Nanobody design against a DUF2795 domain-containing protein

The target was a DUF2795 domain-containing protein from the Microgenomates group, possibly a single domain of a longer chain.

Target sequence: MLDDATKQKIREHIATHHDGFPTTKAKLVEACNDMSDFSEDDKKWFMDTLPDGDYNSAEEVTTALGL

Starting nanobody (VHH, 126 residues): QVQLVESGGGLVQPGGSLRLSCAASGSIGRFLASGWYRQAPGKQRELVAHITDSGITNYADSVKGRFTISRDNAKNTVYLQMNSLKPEDTAVYYCNELYAVPNPDNPGRTIIPLSWGQGTQVTVSS

Modelled complex:
């Protein structure tokens, strides 16, 4: 499981998504992969955990991830 | 339009067990994720357990090792097995489920509607 510090980094990343909403998993994954403070394991967790779909808000994304 | 029905709550002694069910019906698309949340009087709702379509689970630290979330894909039902219950587990438990459905305003795109159940009361008291 992710630790609390990593969970908080992910929440902040989603909340500051500059491309805005609605958005897709592909765009969210691309933004995550560009973050230098995420490990490769964290990036893999994000990609593996986030369901495919269109997301209308940061809340939808965090709910889908269990955050 | 997905309808969720929570069941399985009740009154139990400390150390006891309960299994909550969250049954989905209606126009069900592709299952994406589900979570159990709880809210005690005067407190904010908190995540208890979460499961994704790929089977990845996540638990609140306060329930880890005692609670287990699972899904029966054939029945479109998500369960929360609660063991070693404590008085601090007393709360109304809510489920949500996320399903991908076609976007009616832009066919060919998927949407993820949020759906919540009505809640089921769990009371742990001697």
């Amino acid at each position: 499981m992710l630790d609390d510090a990593t969970k908080q980094k992910i929440r902040e990343h989603i909340a500051t998504h500059h491309d805005g909403f609605p958005t897709t998993k592909a765009k969210l994954v691309e933004a995550c992969n560009d973050m230098s403070d995420f490990s490769e394991d964290d990036k893999k967790w994000f990609m593996d955990t986030l369901p495919d779909g269109d997301y209308n808000s940061a809340e939808e994304v965090t709910t889908a991830l269990g955050l | 339009q997905v309808q969720l029905v929570e069941s399985g709550g009740g009154l139990v002694q400390p150390g006891g067990s309960l299994r909550l069910s969250c049954a989905a019906s209606g126009s069900i698309g592709r299952f994406l994720a589900s979570g159990w949340y709880r809210q005690a009087p005067g407190k904010q709702r908190e995540l208890v357990a979460h499961i994704t379509d790929s089977g990845i689970t996540n638990y609140a630290d306060s329930v880890k090792g005692r609670f287990t979330i699972s899904r029966d894909n054939a029945k479109n039902t998500v369960y929360l097995q609660m063991n070693s219950l404590k008085p601090e587990d007393t709360a109304v438990y809510y489920c949500n489920e996320l399903y991908a459905v076609p976007n009616p305003d832009n066919p060919g795109r998927t949407i993820i509607p949020l759906s919540w159940g009505q809640g089921t009361q769990v009371t742990v008291s001697s």

The site lay mainly near the target's C-terminus, along the P51 to N56 loop, the helix carrying E59 to L65, and the G66 and L67 tail. Numbering is sequential along each chain and follows no antibody scheme. All structures and outcomes here were computed, not measured in an experiment.

Each design was made from the best one so far, called the reference, which was initially the starting nanobody. Below, residues belong to the binder unless marked as the target's.

Design 1. Relative to the reference, I112V was predicted to bind about the same. In CDR3, I112 had rested against target G53 and Y55. The shorter valine kept only the tyrosine contact, and R109 stopped packing against target D54. The extra methyl group of isoleucine apparently added little here, and the reference was unchanged.

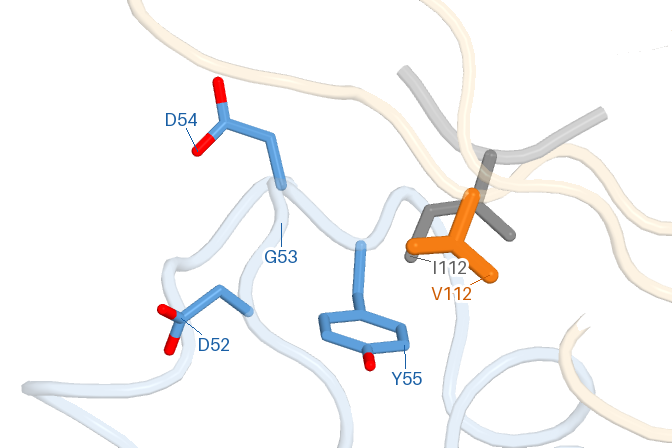
I112V beside target D52, G53, D54 and Y55, with the old side chain in gray, the new one in orange and target residues in blue. These views use one predicted model apiece and draw its polar contacts as dashes; the text follows the consensus of the predictions, so the two can differ.

Design 2. Versus the reference, the N58T variant was modelled as a roughly equal binder. N58 in CDR2 had touched target M1 and hydrogen-bonded to target K7 and the target G66 backbone, whereas threonine only grazed that lysine. Some packing on target A64 to G66 also went. New hydrogen bonds, from N96 to target T63 and between the backbones of I112 and target D54, may have compensated. The mutation was not kept.

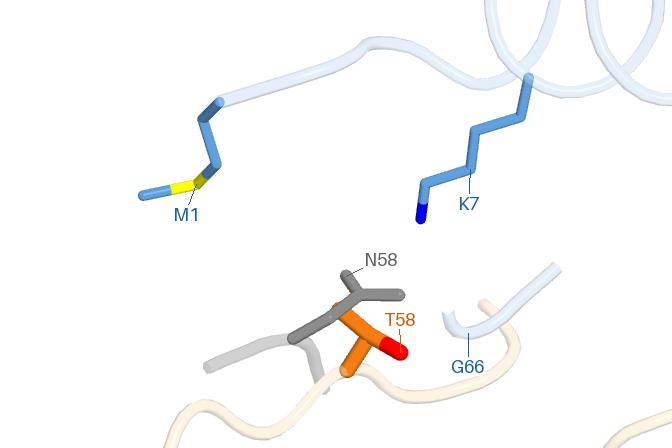
N58T with target M1, K7 and G66.

Design 3. After T110L, predicted binding remained comparable. This CDR3 position hydrogen-bonded to target D54 through the two backbones, which leucine could do as well as threonine. W116 gained contact with target E59, while A33, H50 and R109 each lost some packing. The reference stayed as it was.

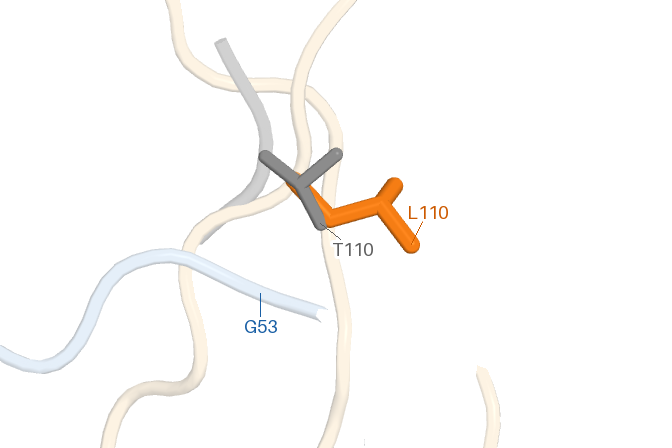
T110L near target G53.

Design 4. Built from the reference, the variant with H50N and N58E was predicted to be the weaker binder. H50 in CDR2 had hydrogen-bonded to the backbone of target T63, A64 and G66 and lain against target L65 and G66, while N58 had reached target M1, K7 and G66. The variant could not be placed reliably, so disruption of this patch was only a plausible explanation. Both mutations were dropped.

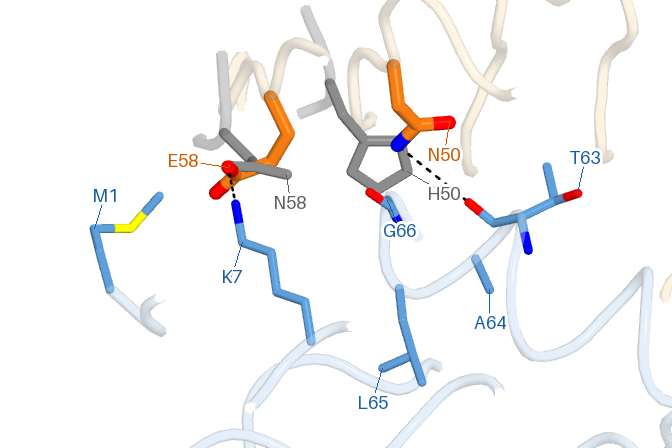
H50N and N58E with target M1, K7 and T63 to G66.

Design 5. H50T was expected to make the nanobody a looser binder than the reference. Histidine had reached the backbone at the end of the target helix, a place where carbonyl groups typically lack partners. Short, branched threonine may have been unable to do the same, although there was no dependable pose to confirm this. H50 stayed.

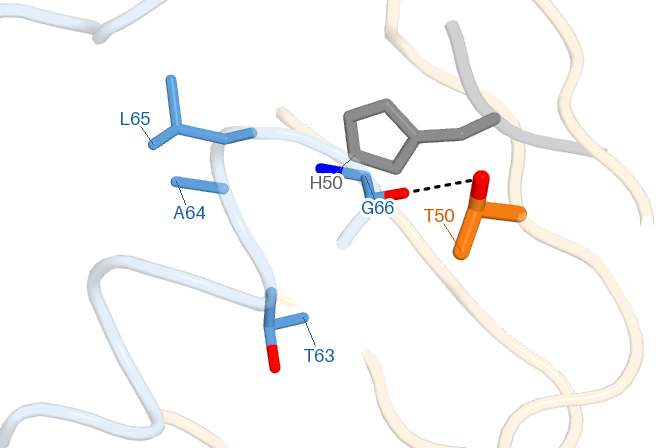
H50T with target T63, A64, L65 and G66.

Design 6. The prediction for I56Y was essentially unaffected binding. I56 in CDR2 had only brushed target D48 and T49, and a position at the rim may have had room for an aromatic ring. The variant's placement was uncertain, and it was not carried forward.

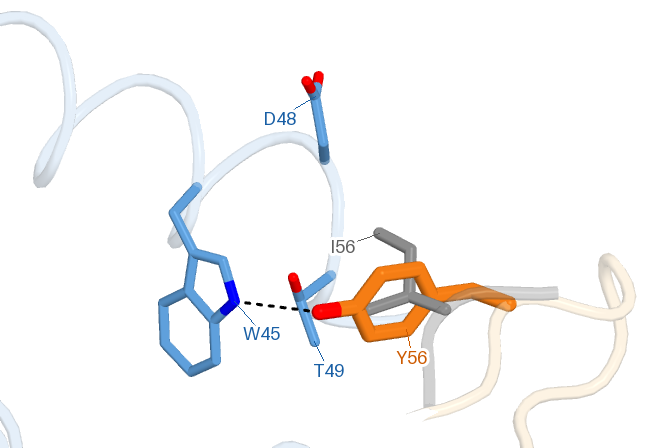
I56Y near target W45, D48 and T49.

Design 7. Relative to the reference, H50N alone was predicted to bind about the same. Asparagine's amide can mimic some of histidine's hydrogen bonding, which might explain why it fared better than threonine, but no reliable pose showed this. The result pointed to N58E, alone or combined with H50N, as the liability in design 4. The reference kept its histidine.

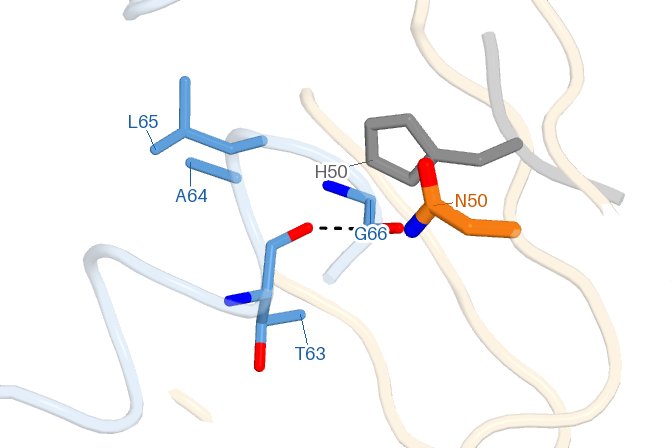
H50N with target T63, A64, L65 and G66.

Design 8. The T57V variant was modelled as about as good a binder as the reference. T57 in CDR2 had made marginal contact with target M1, and the similarly sized valine made no lasting contact. Neither losing the hydroxyl nor losing the packing of R109 on target D54 seemed to matter much. The mutation was not adopted.

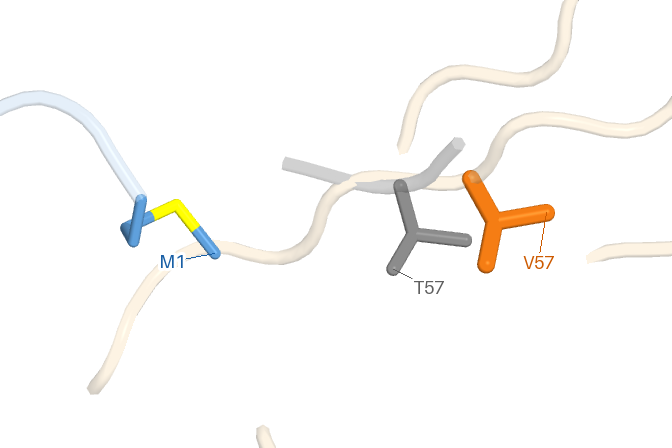
T57V near target M1.

Design 9. After A33E, predicted binding deteriorated. The small CDR1 alanine had sat against target A64. Glutamate probably brought too much bulk, and a charge that is costly to bury, to this nonpolar spot at the helix end. No trustworthy pose was available to check that reading, and A33 was retained.

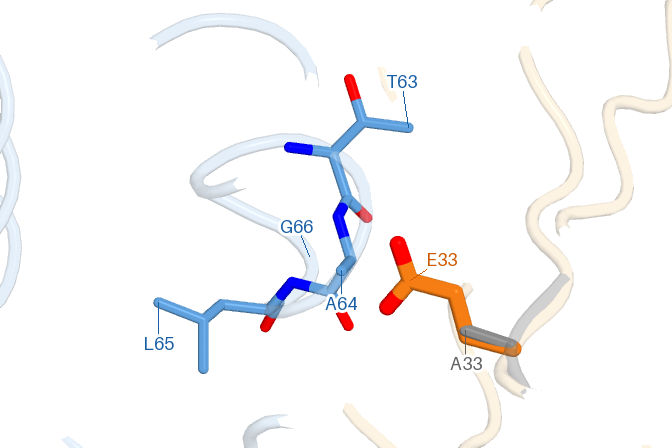
A33E laid onto the earlier design's pose, with target T63 to G66.

Design 10. Made from the reference, the L114F variant was predicted to be neither stronger nor weaker. L114 in CDR3 had packed against target T63. Phenylalanine kept that contact and extended to target E59, while framework K64 met target M1. The added contact brought no evident benefit, so leucine stayed.

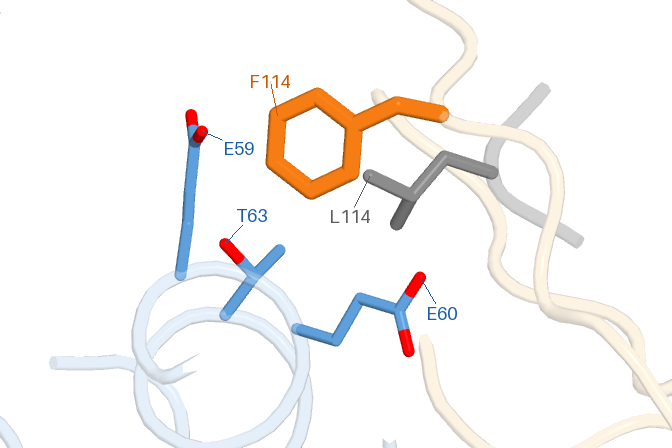
L114F with target E59, E60 and T63.

Design 11. L98D was expected to loosen binding relative to the reference. L98 in CDR3 had covered target T63 and A64. Aspartate offered less nonpolar surface and put a negative charge near an already acidic helix. Either could have accounted for the loss, though the variant's binding geometry was unresolved. It was discarded.

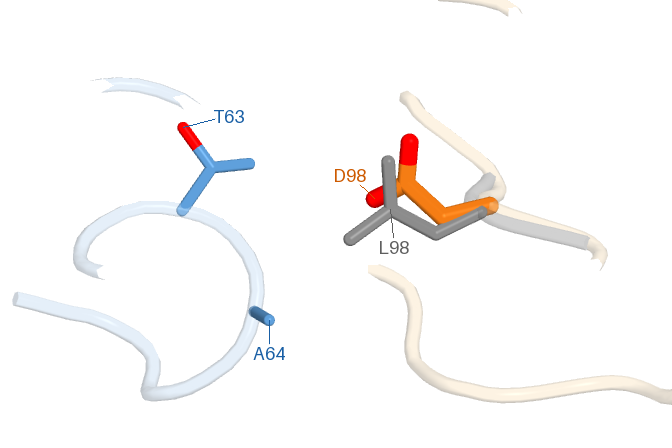
L98D laid onto the earlier design's pose, with target T63 and A64.

Design 12. For T110S, the computed result was little change in binding. T110 had held target D54 through its backbone, and tolerance of both serine and leucine suggested that the side chain mattered little in this setting. The pose was too uncertain to tell whether the bond survived, and the reference stood.

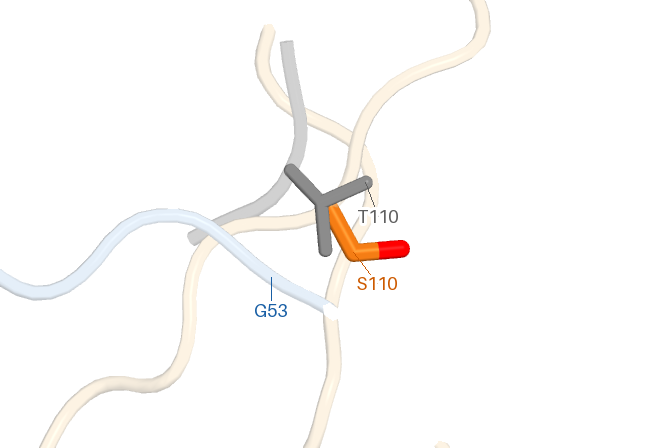
T110S near target G53.

Design 13. Relative to the reference, I112G was predicted to bind better. Glycine gave up the packing on target G53 and Y55 and only skimmed target E60, but its neighbors gained. R109 formed a salt bridge with target D52 and packed against target G53, and I111 made a backbone hydrogen bond to target N56. Glycine's flexibility may have let CDR3 settle more favorably along the target loop. This design became the reference.

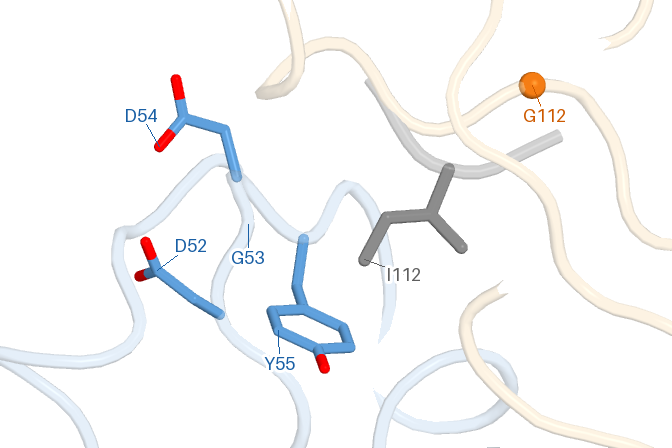
I112G with target D52, G53, D54 and Y55.

Design 14. Versus the new reference, the P113K variant was modelled as the stronger binder. The CDR3 proline had made no stable contact, and lysine scarcely reached target E60. However, G112 gained a backbone hydrogen bond with target D54, I111 packed against target N56, and L98 traded target A64 for target Y55. I56 lost its packing on target D48, and D61 no longer sat near the like charge of target D4. Releasing proline's backbone constraint may have helped, as may a positive charge near an acidic surface. The variant became the reference.

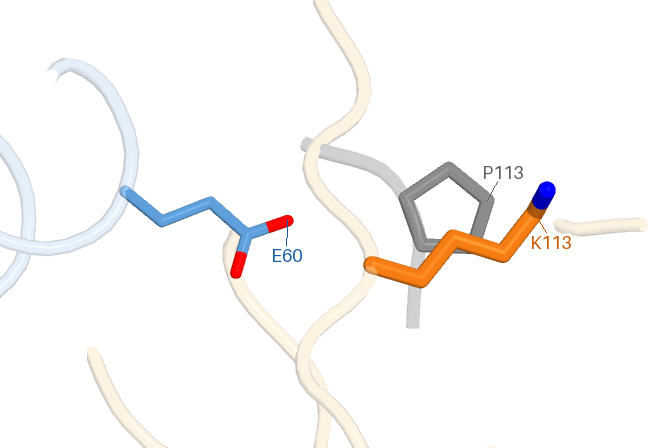
P113K near target E60.

Design 15. After G112H and L114G together, predicted binding deteriorated sharply. In place of glycine's backbone pairing, histidine hydrogen-bonded to the backbone of target D52 and D54 and lay against target Y55. Position 114 lost its hold on target E59 and T63, H50 and I111 lost some packing, and L98 shifted back to target A64. Removing the leucine was a plausible cause, but neither mutation was tested alone. Neither was kept.

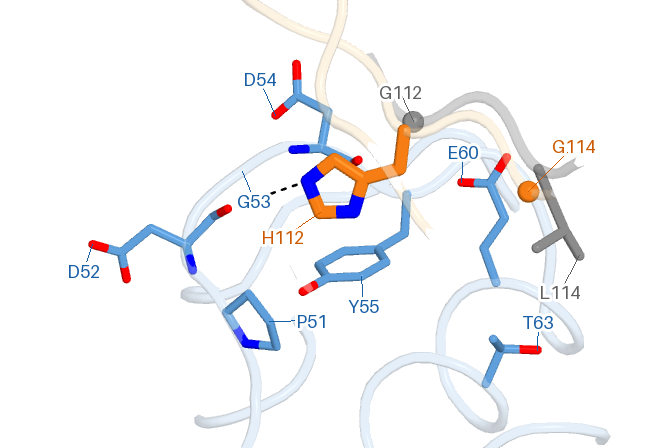
G112H and L114G with target P51 to Y55, E60 and T63.

Design 16. Built from the reference, the L114Y variant was predicted to be much the weaker binder. Leucine had fitted against target E59 and T63, and the variant had no convincing pose. Because phenylalanine had been tolerated, ring size alone was an unlikely explanation. The hydroxyl may have fitted poorly, or the since-mutated CDR3 may have left less room. L114 stayed.

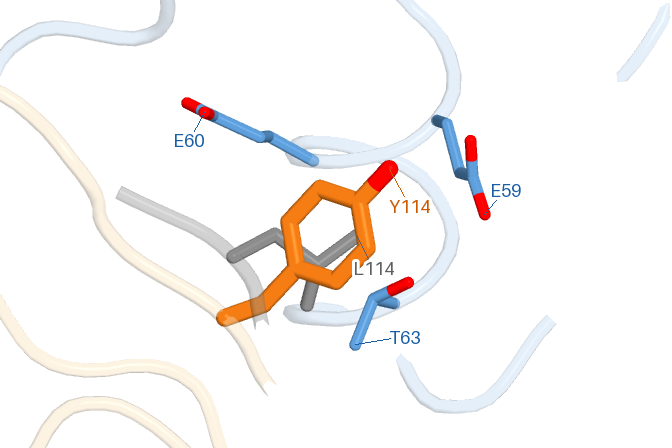
L114Y with target E59, E60 and T63.

Design 17. T110L with G112I was expected to make the nanobody a tighter binder than the reference. Position 110 went from a glancing contact to a backbone hydrogen bond with target D54. I112 kept glycine's backbone bond and added packing on target G53, D54, Y55 and E60. Framework R45 formed a salt bridge with target E59, L47 met target L67 and L98 met target T63, although A33 and H50 lost target A64. Removing isoleucine had helped beside P113, so it may have fitted better beside K113, but the two mutations' shares were not separated. This design became the reference.

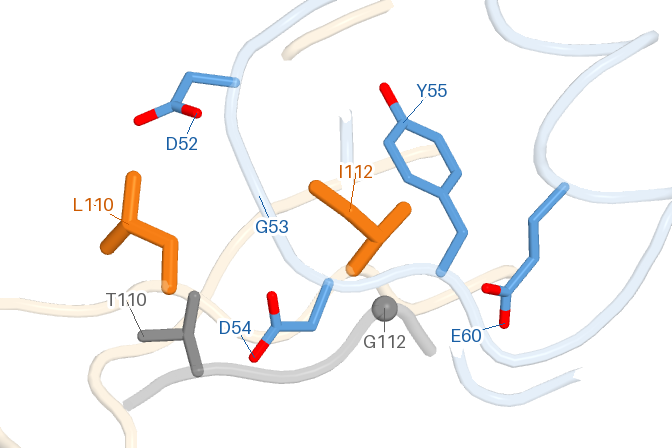
T110L and G112I with target D52 to Y55 and E60.

Design 18. The prediction for H50L with N58G was far poorer binding. Leucine still touched target G66, but its side chain could not replace histidine's hydrogen bonds to the backbone of target T63 and G66. Glycine lost asparagine's faint contacts with target K7 and G66, and L47 parted from target L67. The missing hydrogen bonds were a likely cause, though glycine may also have loosened CDR2. The pair was rejected.

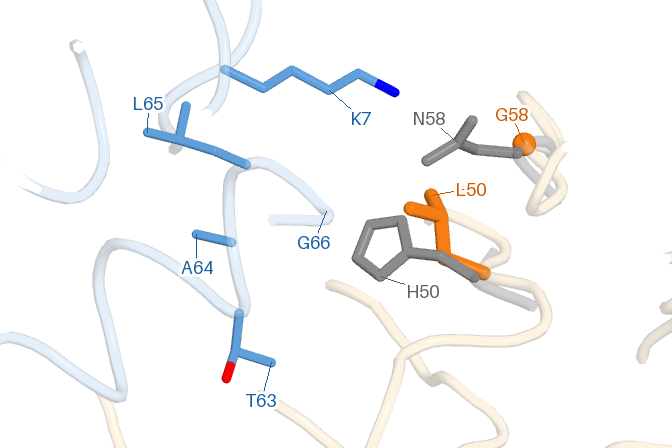
H50L and N58G with target K7 and T63 to G66.

The best overall was design 17, which had a confidently modelled interface and was predicted to bind far better than the start.

Final sequence: QVQLVESGGGLVQPGGSLRLSCAASGSIGRFLASGWYRQAPGKQRELVAHITDSGITNYADSVKGRFTISRDNAKNTVYLQMNSLKPEDTAVYYCNELYAVPNPDNPGRLIIKLSWGQGTQVTVSS

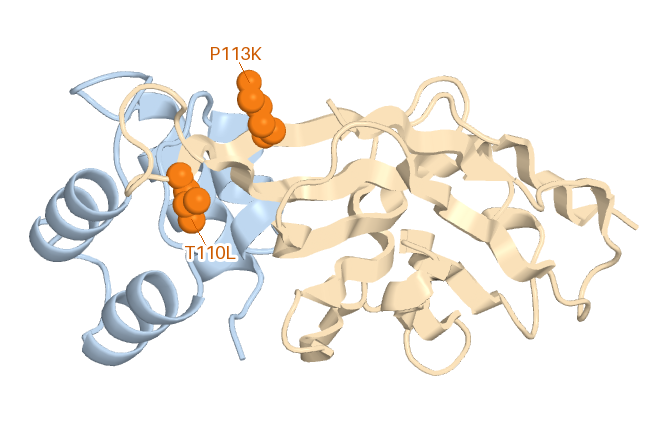
The final complex, with the target in pale blue, the binder in pale orange and side chains that differ from the start as orange spheres.

Because position 112 returned to isoleucine, the net mutations were only T110L and P113K. T110L alone had been neutral, which suggested that the gain depended on P113K, by itself or with L110.

Against the target loop, the predictions favored a CDR3 whose backbone paired with target D54 at positions 110 and 112, with R109 supplying a salt bridge and lysine preferred to proline at 113. The better residue at 112 depended on its neighbors. Against the target helix, they favored nonpolar side chains at 98 and 114, with R45 and W116 engaging target E59. At the helix end, they favored a hydrogen-bonding histidine at 50, with asparagine apparently tolerated, and a small residue at 33. Leucines at 32 and 47 covered target P51 and the tail, respectively, while positions 56 to 58 tolerated some change.

The predictions disfavored acidic residues at 33 and 98, and possibly at 58, along with threonine at 50 and tyrosine at 114. They also strongly disfavored the paired mutations that removed the side chain at 114 or the polar groups at 50 and 58.